# Nanobody changes against TrmB from Pyrolobus fumarii

The surface this nanobody covers is built mostly from helices, with a few loops and a little strand. It mixes aliphatic side chains with charged ones, especially glutamates and lysines, and belongs to the transcriptional regulator TrmB from Pyrolobus fumarii. The sequence used may be a single domain of that protein.

Target: MGPVELAAIEIAAQRVKLPSGREITPLEALKFCYNLSETDIEILIVMLQGGKYDVETLANKLGLSKATINRSLNKLAAIGFVERERETRKTAGRPRYFYYIRDPANLLSKIQNDLDFCAKAFEEGIKNMLLSSLRKAVAKTNE

Starting nanobody: EVQLVESGGGLVQAGGSLRLSCVASGIDFSFQVLAWYRQPPGNERDWVATIFRRIKYYADSVKGRFTVSRDNAKNTLYLQMNSLEPEDTATYYCWDPSYKIWGQGTLVTVSS

Predicted complex (target, then binder):
């Protein structure tokens, strides 16, 4: 396994200890914040190795349907994790598309910023929920 | 408590096959990176294969001959070794890089 592949696997292997005492992988945060499936994350890990992939190559590599791969790639592209590129060489039939990660370092920065945003959004939502409950309880007491 | 236990090693003739198992306990297997390493007699441990769900990576020396797989229901990691060569003789270990835990190892001896 090359150095890039080893680094990606080491990142996926990291653990974070939660206040409950449970240890989880940081990849769980990606599932939660971006609504990614385990399949979406598998495709992302494959693509972090570098290179360009078409739907058929990914489907064969992972043993999944082309429909499943297309759905995942569309989601990953929509959230800005992967780029799509049309094949420039003309061939008979439908145009082929390739997917790739343009800049892994930039992607990591994006993920860090997005996770910070998600954490703050949930913190604020919980605070607002608790404040609403407290105001309702005080109003009841004052009648 | 995380624990890894390998089994399935033994003596086999060159050209033969073996299937190693590594049973994991105390971990959730569903989103776990697991690997096989081997240590030839008198040498350092060498990476053999890594698996993360459906994603599999192999050392060049074993590509096409070895297959890593797992059974999440049994919390078991497998290494199917085909077309074995005397150079494959080693103690084989499973490794969990998250918990930094090695198994005890299982000896594979490939005779000419």
């Amino acid at each position: 396994m090359g150095p890039v592949e080893l680094a990606a696997i080491e990142i996926a292997a990291q653990r974070v200890k939660l206040p409950s005492g449970r240890e989880i992988t940081p990849l769980e945060a990606l599932k939660f914040c971006y609504n990614l499936s385990e399949t979406d994350i598998e495709i992302l890990i494959v693509m972090l190795q570098g290179g360009k992939y078409d739907v058929e190559t990914l489907a064969n590599k992972l043993g999944l349907s082309k429909a499943t791969i297309n759905r995942s790639l569309n989601k990953l592209a929509a959230i800005g994790f992967v780029e799509r590129e049309r094949e420039t060489r003309k061939t008979a039939g439908r145009p082929r598309y390739f997917y790739y990660i343009r800049d892994p370092a930039n992607l990591l920065s994006k993920i860090q910023n997005d996770l910070d945003f998600c954490a703050k959004a949930f913190e604020e939502g919980i605070k607002n929920m608790l404040l609403s409950s407290l105001r309702k309880a005080v109003a009841k007491t004052n009648e | 408590e995380v624990q890894l236990v390998e089994s399935g090693g033994g003596l086999v003739q060159a050209g033969g096959s073996l299937r190693l198992s590594c049973v994991a306990s105390g971990i959730d297997f569903s989103f776990q990176v697991l690997a096989w390493y081997r240590q030839p007699p008198g040498n350092e441990r060498d990476w053999v294969a890594t698996i993360f769900r459906r994603i599999k990576y192999y050392a060049d020396s074993v590509k096409g001959r070895f297959t890593v797989s797992r059974d999440n229901a049994k919390n078991t990691l497998y290494l199917q070794m085909n077309s074995l060569e005397p150079e494959d003789t080693a103690t084989y270990y499973c490794w969990d890089p998250s918990y930094k835990i090695w198994g005890q190892g299982t000896l594979v001896t490939v005779s000419s």

All structures and binding outcomes here are computed, not measured. Residues are numbered sequentially along each chain, without an antibody numbering scheme. Each variant is made from, and compared with, the incumbent: the best design so far. The first incumbent is the starting nanobody, which cannot be placed reliably on the target.

## S98D

Predicted affinity falls when CDR3 S98 becomes aspartate. The change adds a negative charge, but neither design has a dependable binding mode in which to trace its effect.

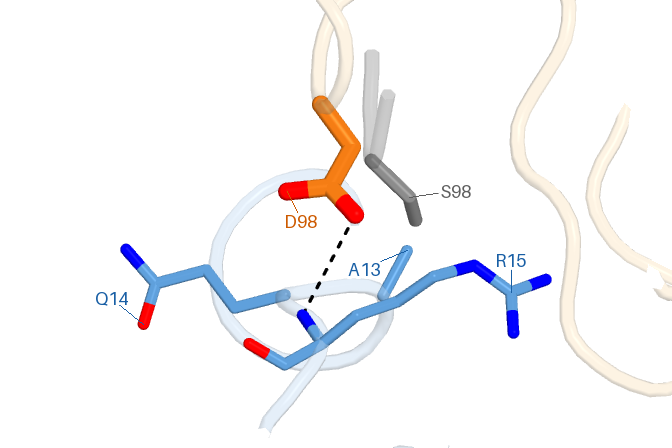
S98D near target A13, Q14 and R15, with the old side chain gray, the new one orange and target residues blue. Dashes in these pictures mark polar contacts in a single prediction; the description keeps to bonds found in a majority of the models.

## R54T

Replacing CDR2 R54 with threonine lowers predicted affinity. A long, positive side chain might suit the glutamates on this surface, though the placement is too uncertain to confirm that.

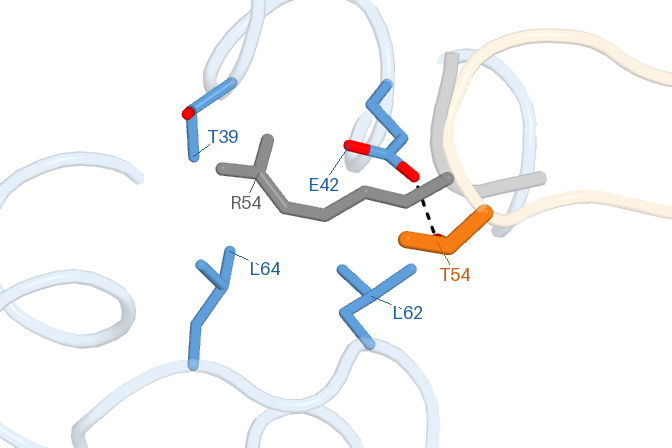
R54T with target E42, L62 and L64.

## Y57T/P97F

With Y57T in CDR2 and P97F in CDR3, predicted affinity falls. One removes an aromatic ring and the other replaces a rigid proline. Docking remains unresolved, and neither can be blamed alone.

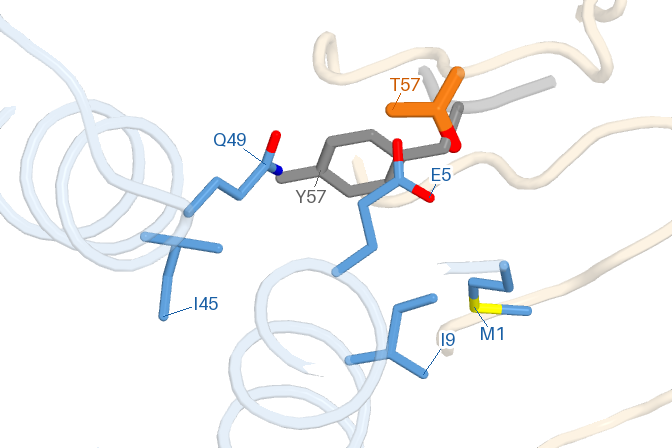
Y57T with target I9, I45 and Q49.

## R53I

R53I in CDR2 leaves predicted affinity about level. Exchanging a charge for a branched hydrocarbon does not settle the binding mode, and arginine stays.

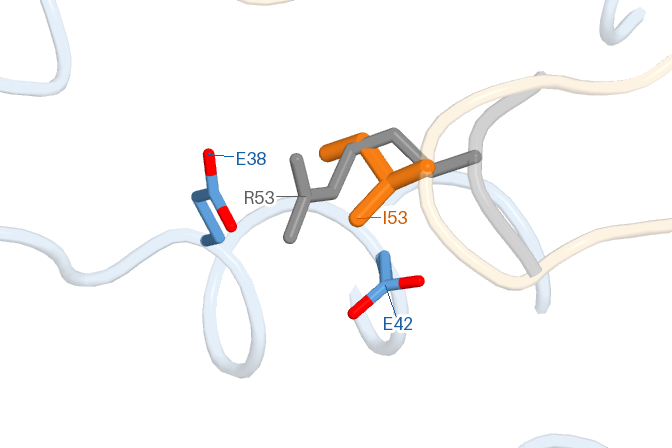
R53I beside target E38 and E42.

## S98W

Tryptophan in place of CDR3 S98 brings a fall in predicted affinity. The large ring gains no trustworthy contacts, so the cause is unclear.

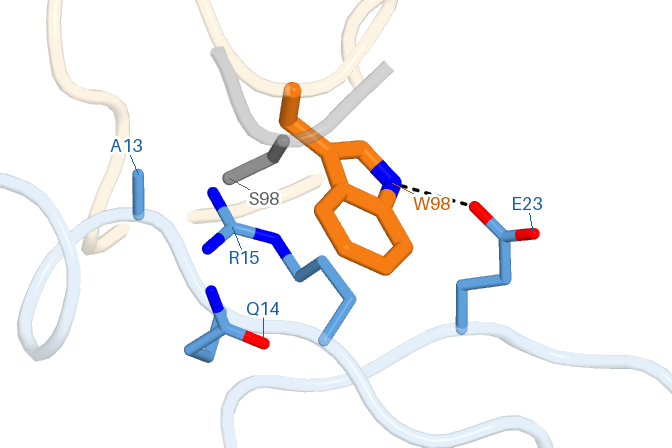
S98W near target A13, R15 and E23.

## F31I

Predicted affinity holds roughly steady with F31I in CDR1. The isoleucine's backbone forms a hydrogen bond to target R15, where phenylalanine had no reliable placement. That bond is apparently not enough, and the incumbent stands.

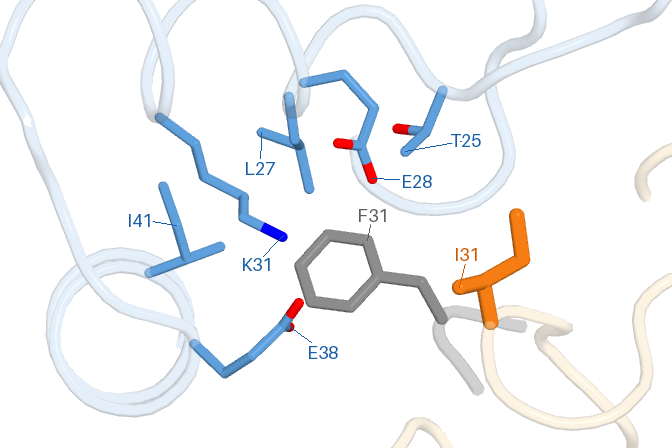
F31I among target L27, K31 and I41.

## I55S/Y58K

The CDR2 pair I55S/Y58K lowers predicted affinity. Both changes make the loop more polar, but without a credible complex there are no contacts to explain the loss.

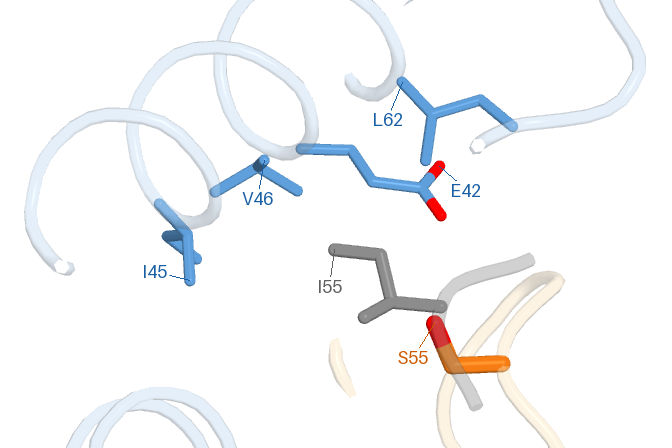
I55S with target E42, I45 and V46.

## S98Y

Tyrosine at CDR3 position 98 makes little difference to predicted affinity, and docking stays uncertain. None of the three replacements improves on serine, which is retained.

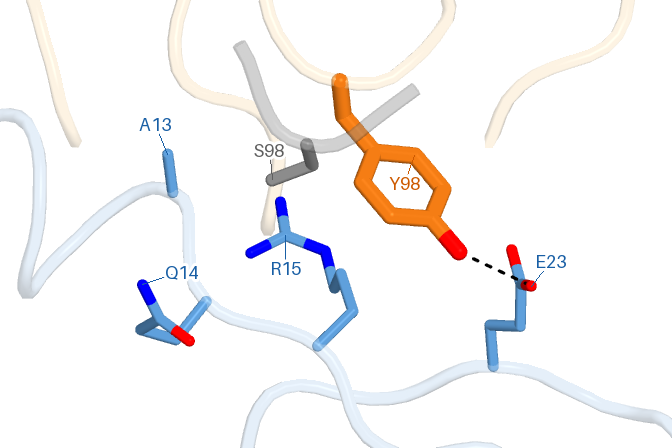
S98Y near target A13, R15 and E23.

## R53H

Predicted affinity drops with R53H in CDR2. Histidine is shorter than arginine and mostly neutral, but uncharged isoleucine was tolerated, so lost charge alone is an unlikely explanation. The nanobody still lacks a defined placement.

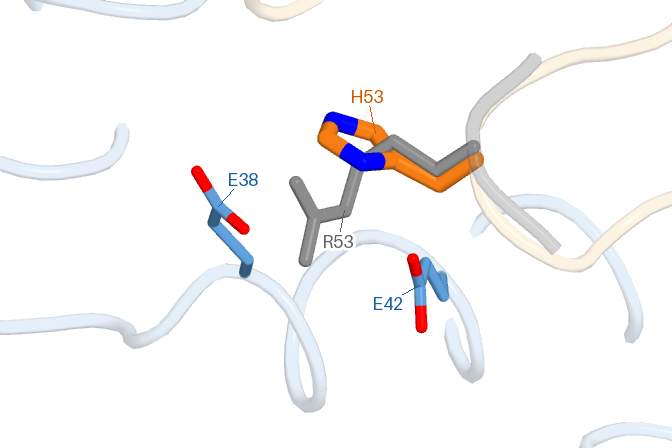
R53H beside target E38 and E42.

## F31W

F31W in CDR1 raises predicted affinity sharply. Where phenylalanine gave no settled complex, tryptophan lies against target T25, L27, K31, E38 and I41. It also hydrogen-bonds to target E28 and, through its backbone, to target R15.

Isoleucine made that backbone bond without benefit, so the gain probably comes from the indole. Its broad face can cover both hydrophobic residues and the carbon stems of charged ones, while its NH offers a donor that phenylalanine lacks. This variant becomes the incumbent.

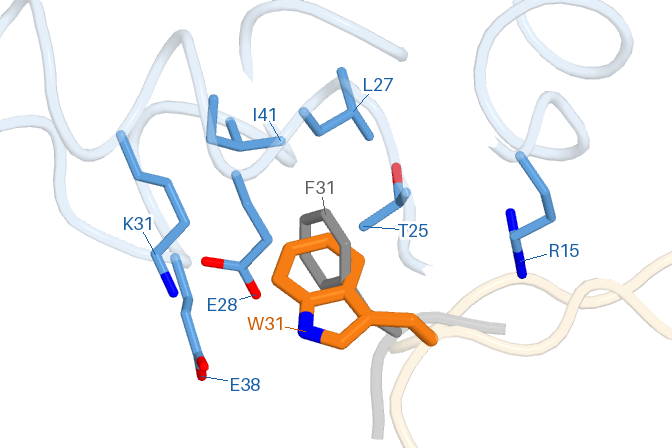
F31W with target R15, T25, L27, E28, K31, E38 and I41.

## P97E

Changing CDR3 P97 to glutamate lowers predicted affinity. Both residues touch target A13. Binder Q32 and S98 gain hydrogen bonds to target R15, while binder T50 loses contact with target I9. The new bonds may not repay that lost packing, or the cost of putting a flexible, charged residue beside a nonpolar one.

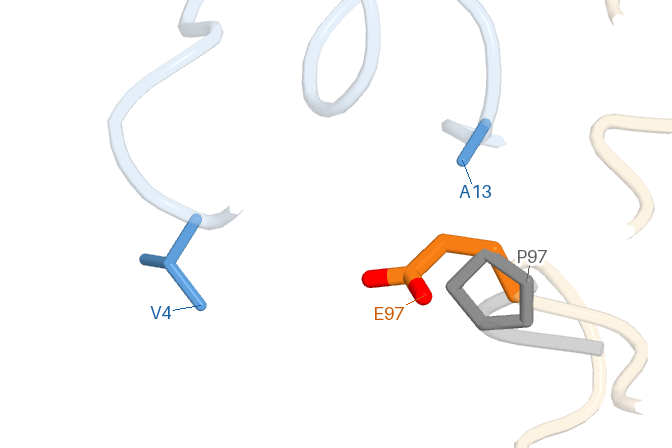
P97E with target V4 and A13.

## S30D/I55V

Predicted affinity rises with S30D in CDR1 and I55V in CDR2. Neither serine nor aspartate at position 30 engages the target consistently. Valine keeps isoleucine's contacts with target E42 and V46 but gives up I45. These contacts do not explain the gain, and this comparison cannot divide the credit. Both changes enter the incumbent.

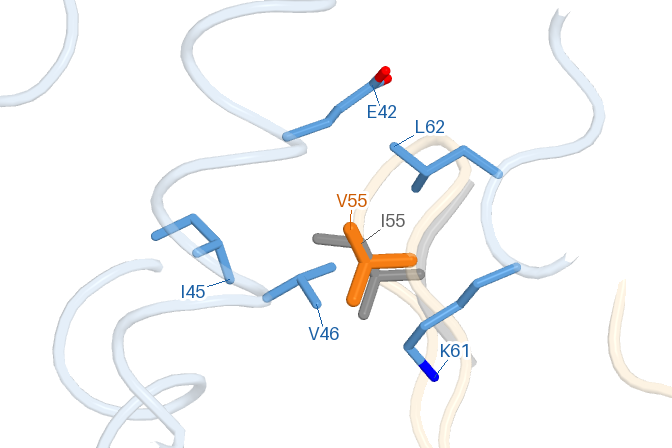
I55V with target E42, I45 and V46.

## Y57H

Y57H in CDR2 causes a steep fall in predicted affinity. Tyrosine rests against target I9, Q49 and K61, whereas with histidine the binding mode becomes uncertain. The smaller, more polar ring probably cannot cover the same hydrocarbon surface.

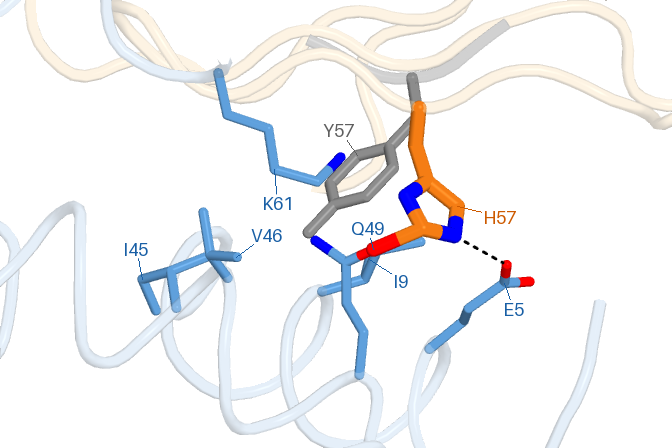
Y57H among target I9, Q49 and K61.

## F52A

Predicted affinity falls a long way when CDR2 F52 becomes alanine. The phenyl ring occupies a hydrophobic patch formed by target A12, L27 and I45. A methyl group presumably leaves that patch unfilled, and the complex is no longer well defined.

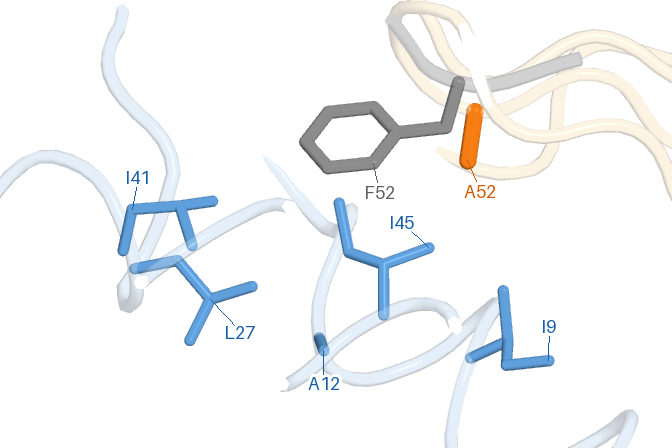
F52A with target A12, L27 and I45.

## V55I

Restoring isoleucine at CDR2 position 55 lowers predicted affinity, although it regains target I45 while still touching E42 and V46. This isolates one half of the earlier pair: with binder D30 present, valine is preferred. The extra carbon may crowd the site, so an added contact need not mean a better fit. The separate effect of S30D remains unknown.

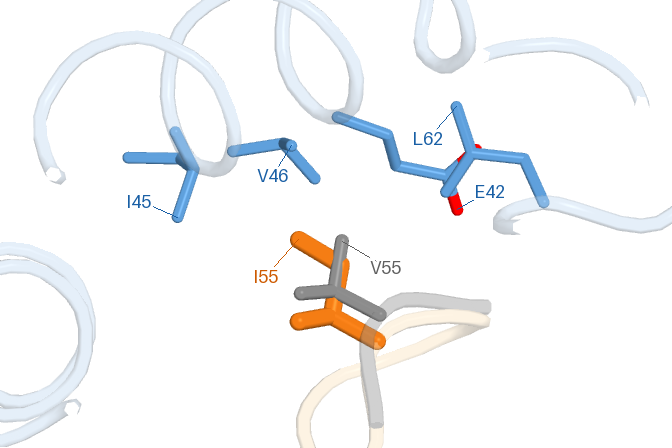
V55I with target E42, I45 and V46.

## W31K

Lysine in place of CDR1 W31 sends predicted affinity down sharply. It touches target E28 and forms a salt bridge with it, but loses tryptophan's other contacts. Elsewhere, binder W47 loses target L6, and binder R53 loses both its contact with target E38 and its salt bridge to E42. One charge pair seems a poor substitute for a ring that helps seat the whole nanobody.

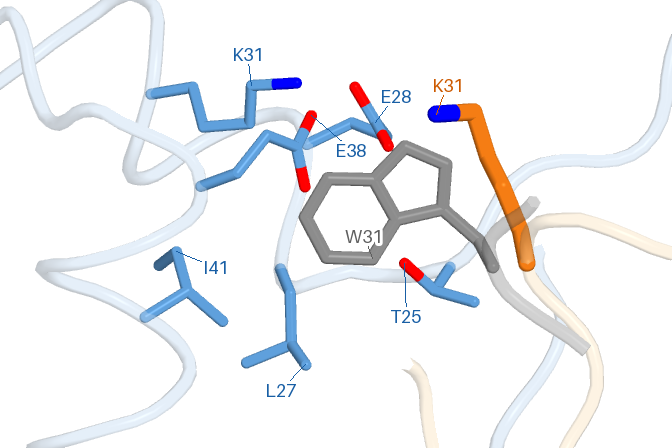
W31K among target L27, E28, K31 and I41.

## Q32A

Predicted affinity rises with Q32A in CDR1. Glutamine and alanine both only graze target R15, and the one new feature is a potentially repulsive approach of binder D28 to target E28. The contacts do not account for the improvement, although shedding a flexible, little-used side chain might help the loop settle. The change is carried forward.

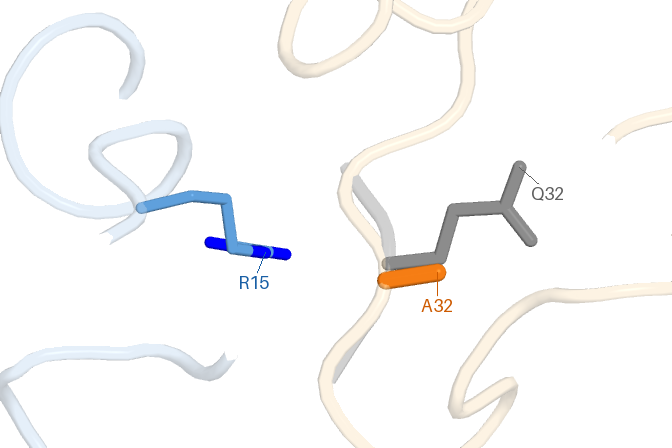
Q32A beside target R15.

## F52G/V55P

Combining F52G and V55P in CDR2 produces a large fall in predicted affinity. F52 had covered target A12, L27 and I45, and V55 had met E42 and V46; now no reliable placement remains. Losing the ring could suffice, as F52A suggests, but glycine and proline may also reshape the loop.

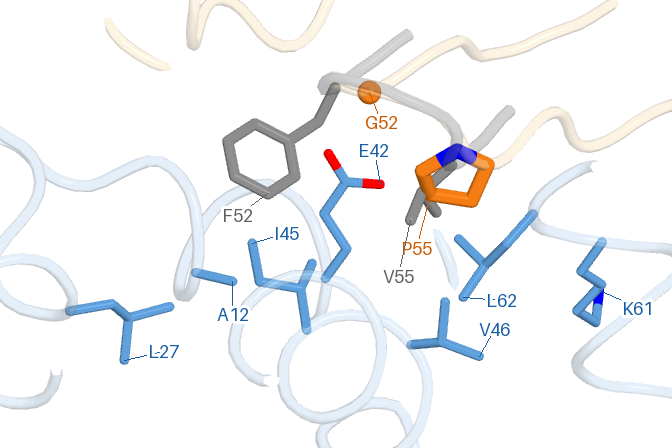
F52G/V55P with target A12, L27, E42, I45 and V46.

## The resulting design

The best design carries S30D/F31W/Q32A/I55V. Its predicted affinity is far above that of the start, and its interface is modelled with moderate confidence.

Final nanobody: EVQLVESGGGLVQAGGSLRLSCVASGIDFDWAVLAWYRQPPGNERDWVATIFRRVKYYADSVKGRFTVSRDNAKNTLYLQMNSLEPEDTATYYCWDPSYKIWGQGTLVTVSS

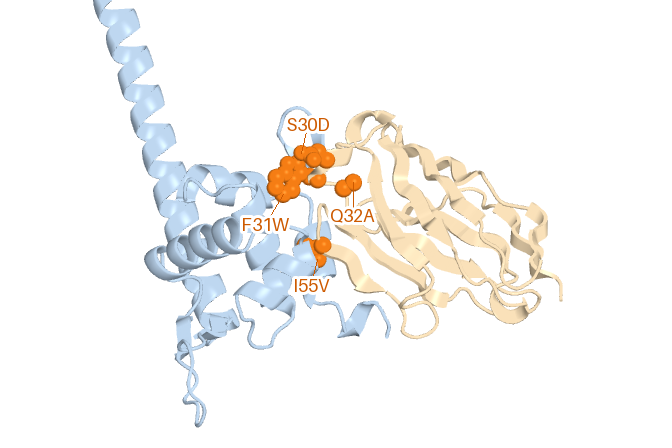
The whole complex, with the target pale blue, the binder pale orange and side chains that differ from the start as orange spheres.

## What this target wants from a binder

Above all, the predictions favor large aromatic side chains at three binder positions. W31 covers the patch around target L27 and I41 and bonds through its backbone to R15; its hydrogen bond to target E28 is not seen in the final model. F52 fills the space by target A12, L27 and I45, and Y57 ends up against target L6, I9 and K61.

Around these, the predictions favor compact residues: alanine at binder position 32, valine at 55 beside target V46, and proline at 97 against target A13. Binder V33, T50 and framework W47 extend the packing along the target's N-terminal region, though they were never varied.

The acidic part of the surface is met by arginines. In the final model, binder R53 forms salt bridges with target E38 and E42, and binder R54 with E42. Their value is less certain, since both were varied only before a binding mode emerged, when isoleucine at 53 did about as well. Binder D28 and D30 sit near target E28 and E38 respectively, so their negative charges are possible liabilities.

The predictions argue against shrinking the three aromatic residues, and against trading their broad packing for an isolated salt bridge.